The target is an ATP cone domain-containing protein from Bacteroidales.

Target sequence: MIQTVIKRDGRIVGFNEEKIATAIRKAMLHTENGEDRELIRQITDHISFKGDTQMTGEAIQDAVELELMNSSRKDVAQKYIAYRNQRSIARKAKTRDMFLEIINIK

Starting nanobody, numbered sequentially like the target: DVQLVESGGGVVQPGGSLRLSCVASGYTFSGNEVGWYRQAPGKEREKVAHIGSTGKTGYADSAKGRFTISRDESKNTVYLQMNSLRPEDTAAYYCRAFDLDATKTYWGQGTLVTVSS

Predicted starting complex, target first:
Amino acid sequence: MIQTVIKRDGRIVGFNEEKIATAIRKAMLHTENGEDRELIRQITDHISFKGDTQMTGEAIQDAVELELMNSSRKDVAQKYIAYRNQRSIARKAKTRDMFLEIINIK
Amino acid sequence: DVQLVESGGGVVQPGGSLRLSCVASGYTFSGNEVGWYRQAPGKEREKVAHIGSTGKTGYADSAKGRFTISRDESKNTVYLQMNSLRPEDTAAYYCRAFDLDATKTYWGQGTLVTVSS
């Protein structure tokens, strides 16, 4: 069960399942097929319980992408990956900010 | 209007047991994520137990083998059974629920547990 997230600067913060669920939901809302609340719950639970006690934000994002790619909603996986890739070109110092943008915005 | 109300806290000797309850109104626990958190004075709030929307349970290392989370859907209540209590378990205990439909997190006001001889 995931408990903490390691930031790039070495700080350790609490893991928040709400941020994963919100990020997946926002990605779904940018697809033509829309939101699937049951799939959001299943993926969020699976990541939360199967993850290591402490994980990096990048490892959590990788886990989300893998779960979406293994699901019936590969359209959501494409949106999630594309947005993440666009933001990753920006700056190293903003990896944490980019993760928060994916989870909390658009 | 959503409220979570914790109860069952108190003062207990080391090795003792307590059962915490979290009763919801305006919200249904069935099919949703629910967790128990605690905060000792001067420390950050930490998750101790979780029951996921699919019914899977998980525990912090400090709680494994001693604490059990369960859900009673007929009473709209989530429980935390705490056994073999230790002084380091002394904290305010909070129930937390996440409502995906509303995209909102709800917290109870907390119940105090003191483990002291």
């Amino acid at each position: 069960m995931i408990q903490t997230v390691i930031k790039r600067d070495g700080r350790i913060v609490g893991f928040n399942e709400e941020k994963i669920a919100t990020a997946i939901r926002k990605a779904m809302l940018h697809t033509e097929n829309g939101e699937d609340r049951e799939l959001i719950r299943q993926i969020t639970d699976h990541i939360s319980f199967k993850g290591d006690t402490q994980m990096t934000g990048e490892a959590i994002q990788d886990a989300v992408e893998l779960e979406l790619m293994n699901s019936s909603r590969k359209d959501v996986a494409q949106k999630y990956i594309a947005y993440r890739n666009q933001r990753s070109i920006a700056r190293k110092a903003k990896t944490r900010d980019m993760f928060l943008e994916i989870i909390n915005i658009k | 209007d959503v409220q979570l109300v914790e109860s069952g806290g108190g003062v207990v000797q080391p090795g003792g047991s307590l059962r915490l309850s979290c009763v919801a109104s305006g919200y249904t626990f069935s099919g949703n994520e629910v967790g128990w958190y605690r905060q000792a004075p001067g420390k950050e709030r930490e998750k101790v137990a979780h029951i996921g929307s699919t019914g899977k349970t998980g525990y912090a290392d400090s709680a494994k083998g001693r604490f059990t989370i369960s859900r009673d859907e007929s009473k709209n209540t989530v429980y935390l059974q705490m056994n073999s209590l230790r002084p380091e378990d002394t904290a305010a205990y909070y129930c937390r629920a996440f409502d995906l439909d509303a995209t909102k997190t709800y917290w109870g006001q907390g119940t105090l547990v003191t483990v002291s001889s």

None of these binders has been made or assayed, and every structure and binding effect described here is a prediction.

## S53P in CDR2

Owing to S53P, the complex is predicted to weaken relative to the starting design, which remains the incumbent. The binder's S53 lies against target R41 and hydrogen-bonds to target D45 through its backbone and side chain. With proline, the model finds no reliable binding arrangement. Proline has neither a hydroxyl nor an amide hydrogen, and its ring may fit poorly in a spot suited to serine.

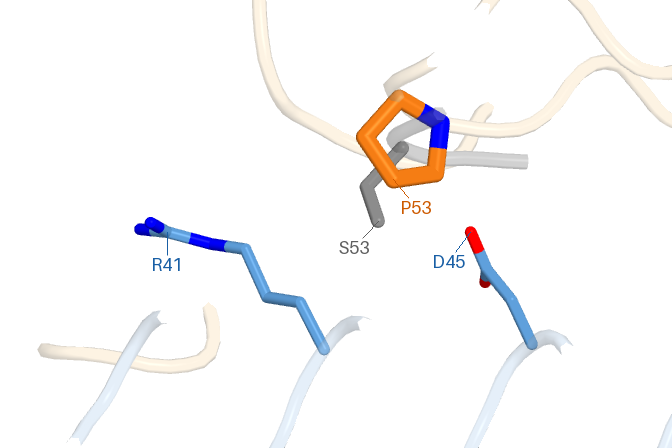
S53P laid onto the earlier design's pose near target R41 and D45, with the old side chain gray, the new one orange and target residues blue. These views use one predicted model apiece and draw its polar contacts as dashes; the text follows the consensus of the predictions, so the two can differ.

## E33G in CDR1

The predicted affinity of the E33G mutant, set against the incumbent, comes out ahead. The binder's E33 holds a negative charge close to target D45, whereas glycine only grazes target E17. Relief of that repulsion is the likely benefit, and it appears to outweigh the loss of a salt bridge between binder R96 and target E17. E33G is carried forward.

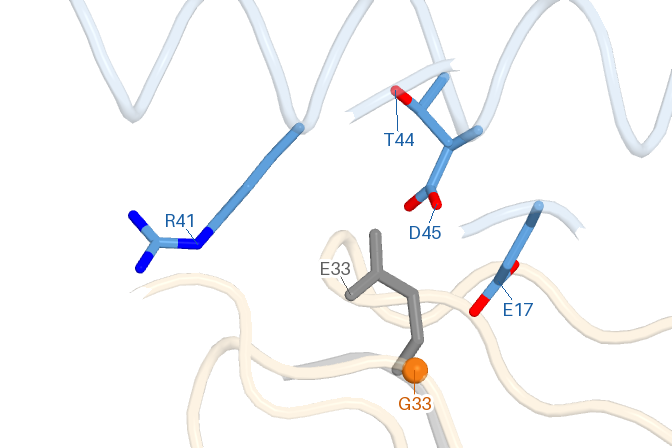
E33G, with target E17, R41, T44 and D45.

## S53R in CDR2

Introduced into the binder, S53R gives a predicted affinity that is severely compromised, and the edit is dropped. Serine's contacts with target R41 and D45 give way to a complex that the model cannot place with any certainty. Arginine might seem a natural partner for D45, but it is probably too large here, and it would bring a positive charge close to R41.

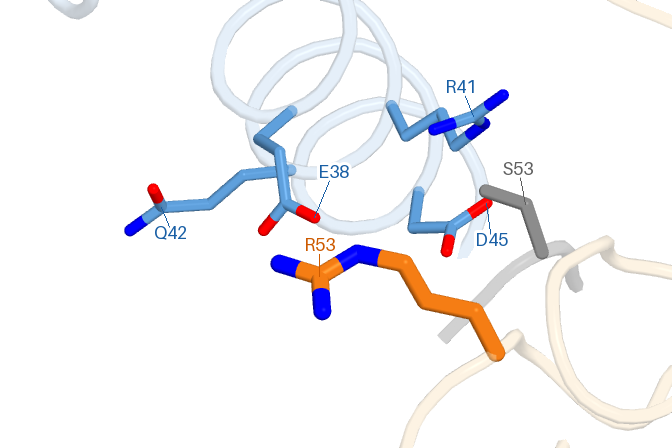
S53R, with target E38, R41, Q42 and D45.

## G31D in CDR1

Against the target, the G31D mutant is predicted to perform on par with the incumbent, which stays in place. Binder residue 31 hydrogen-bonds to target R41 through its backbone whether it is glycine or aspartate, and the new carboxylate forms no salt bridge. Elsewhere, binder D101 comes close to the like-charged target E35, and binder T103 loses a hydrogen bond to target R25, with no evident net cost.

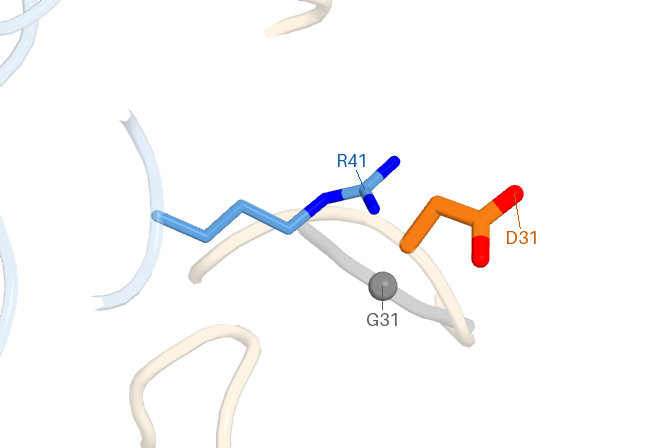
G31D, with target R41.

## D101S in CDR3

For D101S, the model expects binding to hold, and the incumbent keeps its aspartate. The binder's D101 rests against target R37 and forms a salt bridge with it, while serine offers the same arginine a hydrogen bond. A neutral polar contact thus seems an adequate substitute for the charge pair, perhaps because surrounding water weakens such pairs.

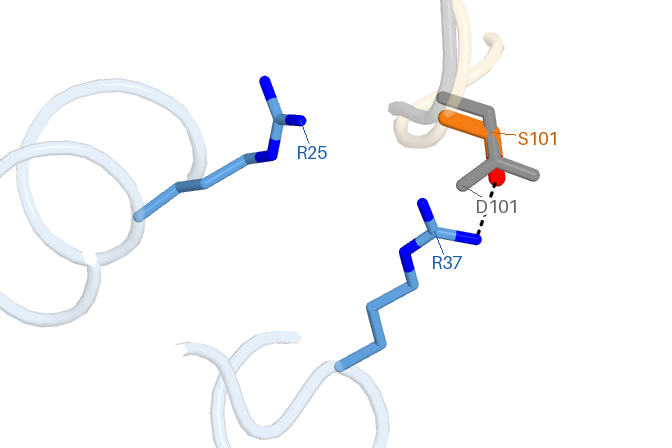
D101S, with target R25 and R37.

## G52L in CDR2

G52L amounts to a large downgrade to predicted binding and is discarded. The binder's G52 makes only glancing contact with target D45 and F49, yet leucine leaves the model without a dependable complex. Light contact need not mean spare room: glycine may be what allows this loop to approach the target helix closely, or to adopt the necessary backbone shape.

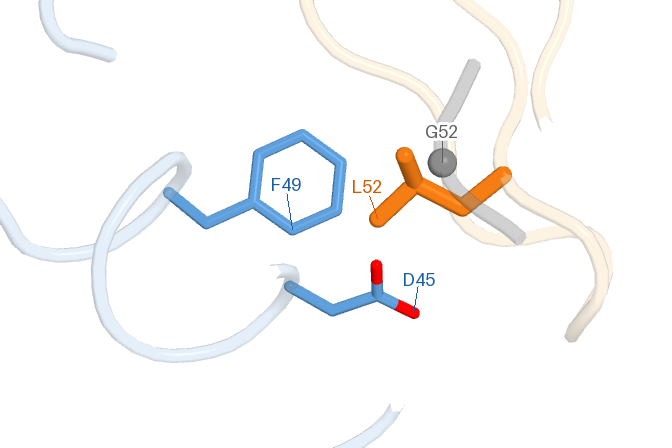
G52L, with target D45 and F49.

## F98W in CDR3

With F98W, the modelled complex strengthens. The binder's F98 sits against target E18 and A21. Tryptophan preserves those contacts, extends over target E17 and hydrogen-bonds to it. A broader ring with an NH donor plausibly suits this patch, where a small nonpolar residue lies beside acidic ones.

Binder H50, T54 and L100 also gain contact with target E17, R41 and R25, respectively, while binder T103 loses its hydrogen bond to R25. The new incumbent carries E33G/F98W.

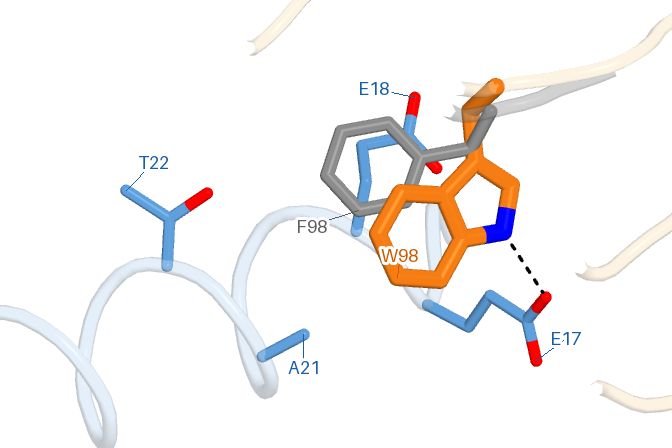
F98W, with target E17, E18, A21 and T22.

## T54F in CDR2

In computed affinity, the T54F mutant comes out behind the incumbent and is set aside. The binder's T54 nestles against target R41, Q42 and D45, with backbone and side-chain hydrogen bonds to D45. Phenylalanine lies along target E38, R41 and Q42 but gives up D45 entirely, and binder H50 loses contact with target E17. The added ring surface apparently cannot repay the loss of the polar anchor.

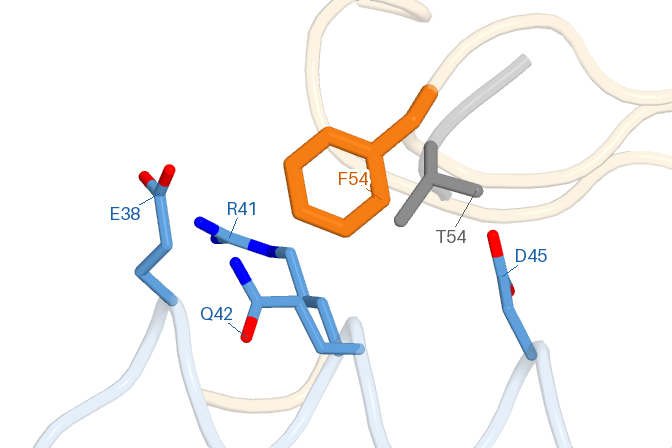
T54F, with target E38, R41, Q42 and D45.

## S53R with W98 present

Introduced into the current incumbent, S53R gives a predicted affinity that is again badly impaired, and it is not retained. Here the binder's S53 touches target R41 and bonds to target D45 through its backbone, while arginine once more yields no trustworthy placement. The repeat suggests a local problem of fit that the tryptophan in CDR3 cannot offset.

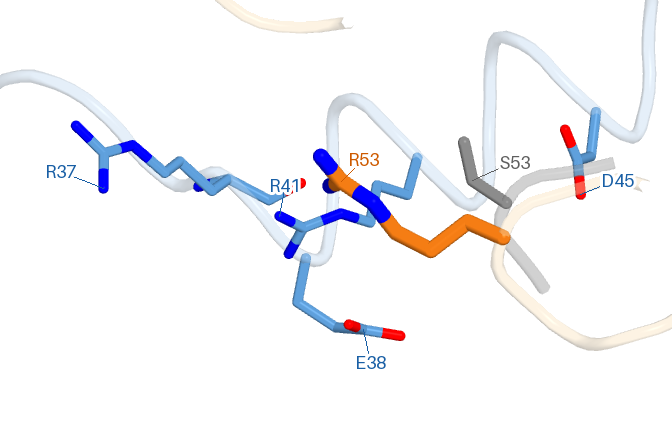
S53R laid onto the earlier design's pose, with target R37, E38, R41 and D45.

## K56T in CDR2

The K56T mutant is expected to perform about as well as the incumbent, so lysine stays. Both lysine and threonine at this binder position lean on the ring of target F49. The contact probably needs only a little aliphatic surface, which either residue provides, and the lysine's charge appears dispensable.

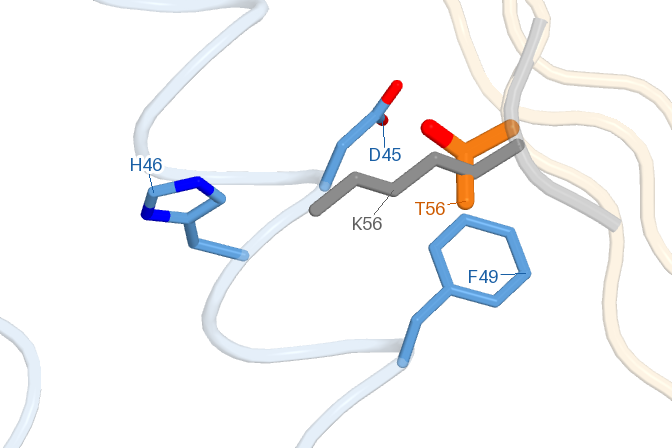
K56T, with target D45, H46 and F49.

## Y59V in CDR2

For Y59V, the model expects binding to stay level, and the incumbent is unchanged. The binder's Y59 only brushes target M1, and valine does the same. Exchanging a large aromatic residue for a small branched one to so little effect suggests that this position lies at the margin of the interface.

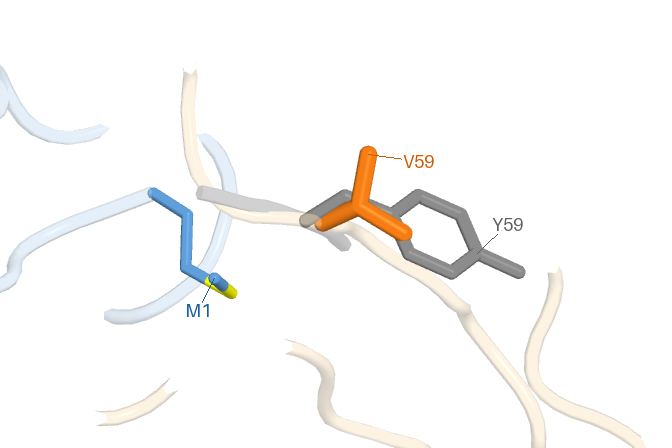
Y59V, with target M1.

## T103E in CDR3

T103E counts as an upgrade to predicted binding. The binder's T103 has only marginal contact with target R25, whereas the longer glutamate settles against target T22. Nearby, binder L100 gains contact with target R37, and binder D101 gains a salt bridge with R25. The glutamate itself forms no salt bridge in this model, so the benefit may come from better seating of the whole loop against this basic patch. The incumbent becomes E33G/F98W/T103E.

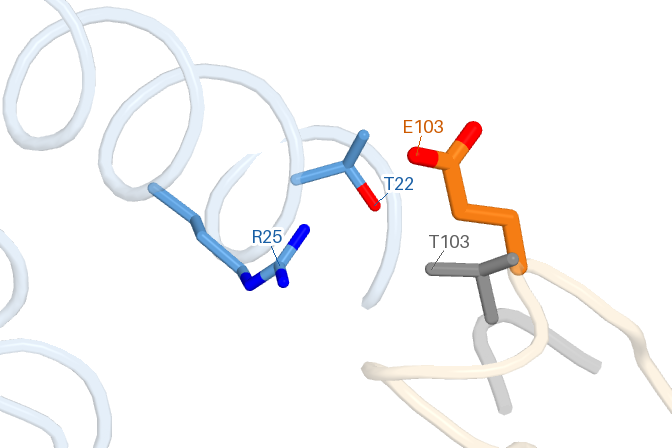
T103E, with target T22 and R25.

## S53T in CDR2

Owing to S53T, the complex is predicted to weaken sharply, and serine is kept. Threonine preserves the binder's contact with target R41 and its backbone bond to target D45, and even adds hydrogen bonds to D45 and the R41 backbone. In CDR3, binder L100 loses contact with target R37, and the salt bridge with target R25 passes from binder D101 to E103.

These contacts do not readily explain so large a penalty. Taken with proline and arginine, the result suggests that the site tolerates little beyond the size and shape of serine.

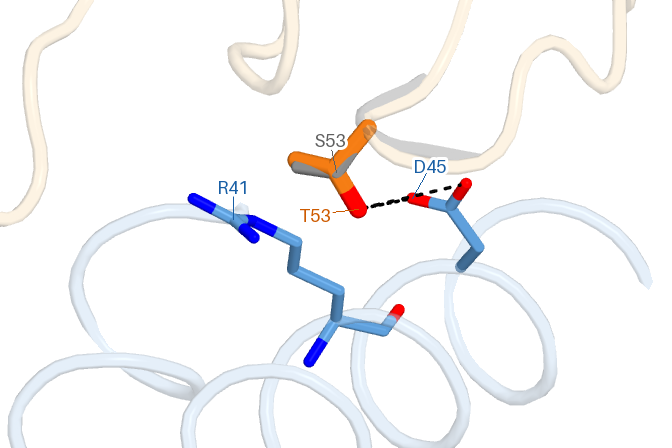
S53T, with target R41 and D45.

## T105N in CDR3

The modelled affinity of the T105N mutant comes out far behind that of the incumbent, which stands. Asparagine retains the hydrogen bond that binder T105 makes to target E18, so the local contact does not account for the drop. Elsewhere, binder R96 loses its bond to target N16, binder H50 slips off target E17, and binder K47 gains a salt bridge with E17. Target R25 again exchanges binder D101 for E103. Threonine's branched shape may help hold the base of the loop in register.

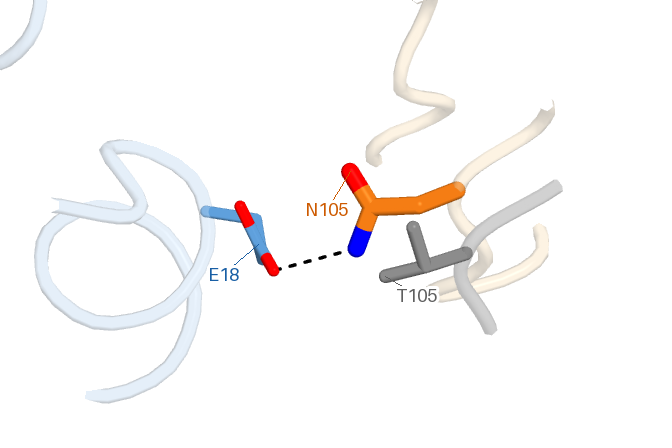
T105N, with target E18.

## T54Y in CDR2

Placed in the binder, T54Y gives a predicted affinity that is greatly reduced, and the edit is rejected. Tyrosine lies against target E38, R41 and Q42 and hydrogen-bonds to the side chain and backbone of E38, but threonine's bonds to target D45 disappear. Binder H50 loses contact with target E17, and target R25 switches from binder D101 to E103. Both aromatic replacements abandon D45, which suggests that new bonds to E38 cannot stand in for that anchor.

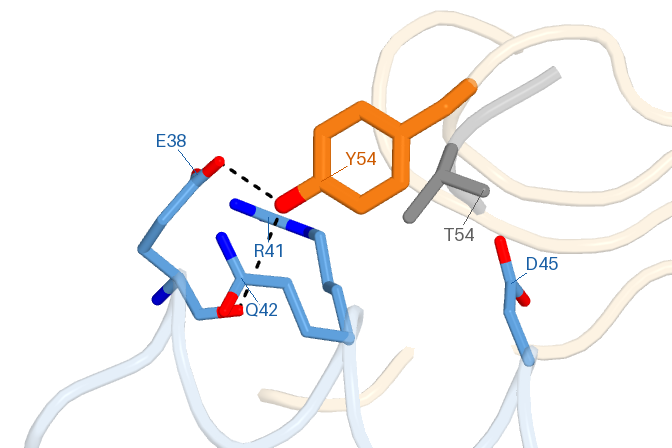
T54Y, with target E38, R41, Q42 and D45.

## R96N in CDR3

Against the target, the R96N mutant is predicted to perform worse than the incumbent, so arginine remains. The binder's R96 hydrogen-bonds to target N16 and forms a salt bridge with target E18. Asparagine makes no lasting contact, presumably lacking the reach and charge that this acidic patch favors. Binder H50 also parts from target E17, and binder D101 moves away from target E35 while ceding target R25 to binder E103.

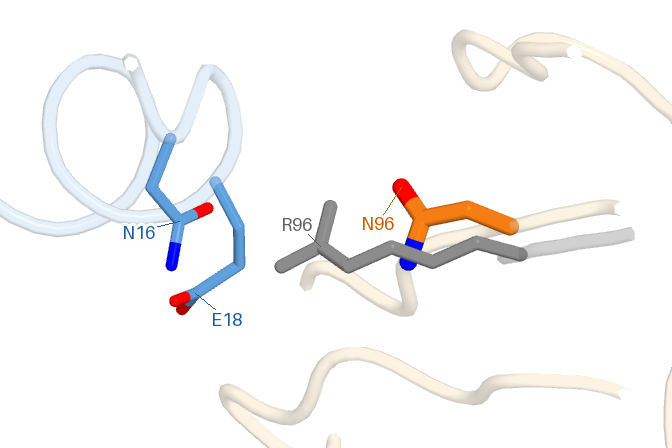
R96N, with target N16 and E18.

## T57L in CDR2

For T57L, the model expects binding to hold, and the edit is not adopted. Threonine and leucine at this binder position both merely skim target F49, so the added hydrophobic bulk finds little use. Binder D101 again leaves target E35 and yields target R25 to binder E103. Since that exchange accompanies an even outcome here, it is unlikely to explain the earlier losses by itself.

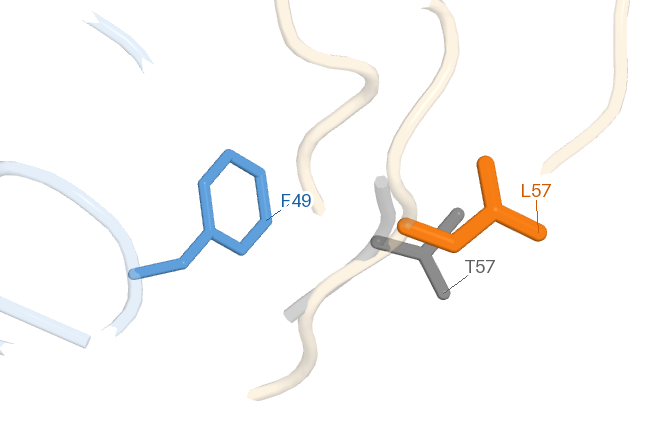
T57L, with target F49.

## What the target favors

The best design overall is E33G/F98W/T103E, which has a confidently modelled interface and is predicted to bind far better than the starting nanobody.

Final sequence: DVQLVESGGGVVQPGGSLRLSCVASGYTFSGNGVGWYRQAPGKEREKVAHIGSTGKTGYADSAKGRFTISRDESKNTVYLQMNSLRPEDTAAYYCRAWDLDAEKTYWGQGTLVTVSS

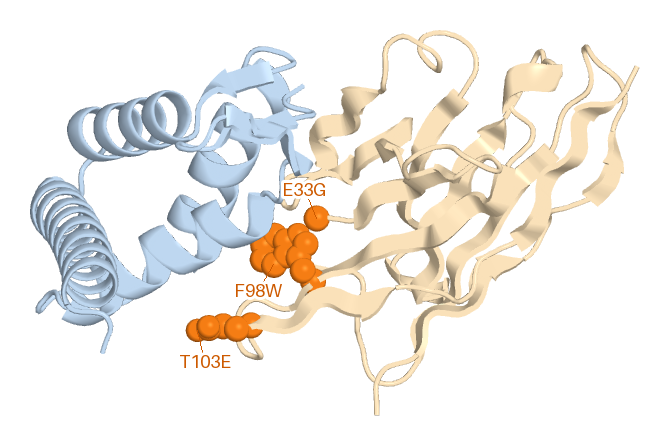
The whole final complex, with the target pale blue, the binder pale orange and the side chains that differ from the start as orange spheres.

Around target R41 and D45, the predictions favor a compact CDR2: glycine at binder position 52, serine at 53 and threonine at 54, with hydrogen bonds anchoring the loop on D45. At target N16, E17, E18 and A21, they favor a long cationic side chain at binder position 96, a broad aromatic donor at 98 and threonine at 105, with binder H50 also bonding to E17. Toward target T22, R25 and R37, they favor glutamate at binder position 103, alongside the hydrophobic L100, which is never varied, and a polar residue at 101. Binder positions 31, 56, 57 and 59 tolerate the substitutions tried without gaining from them.

The predictions disfavor an acidic residue at binder position 33 beside target D45, added bulk at positions 52 to 54, and a short neutral residue at 96. They also caution against seemingly mild replacements of binder S53 and T105, where modelled binding falls steeply even though the local hydrogen bonds survive.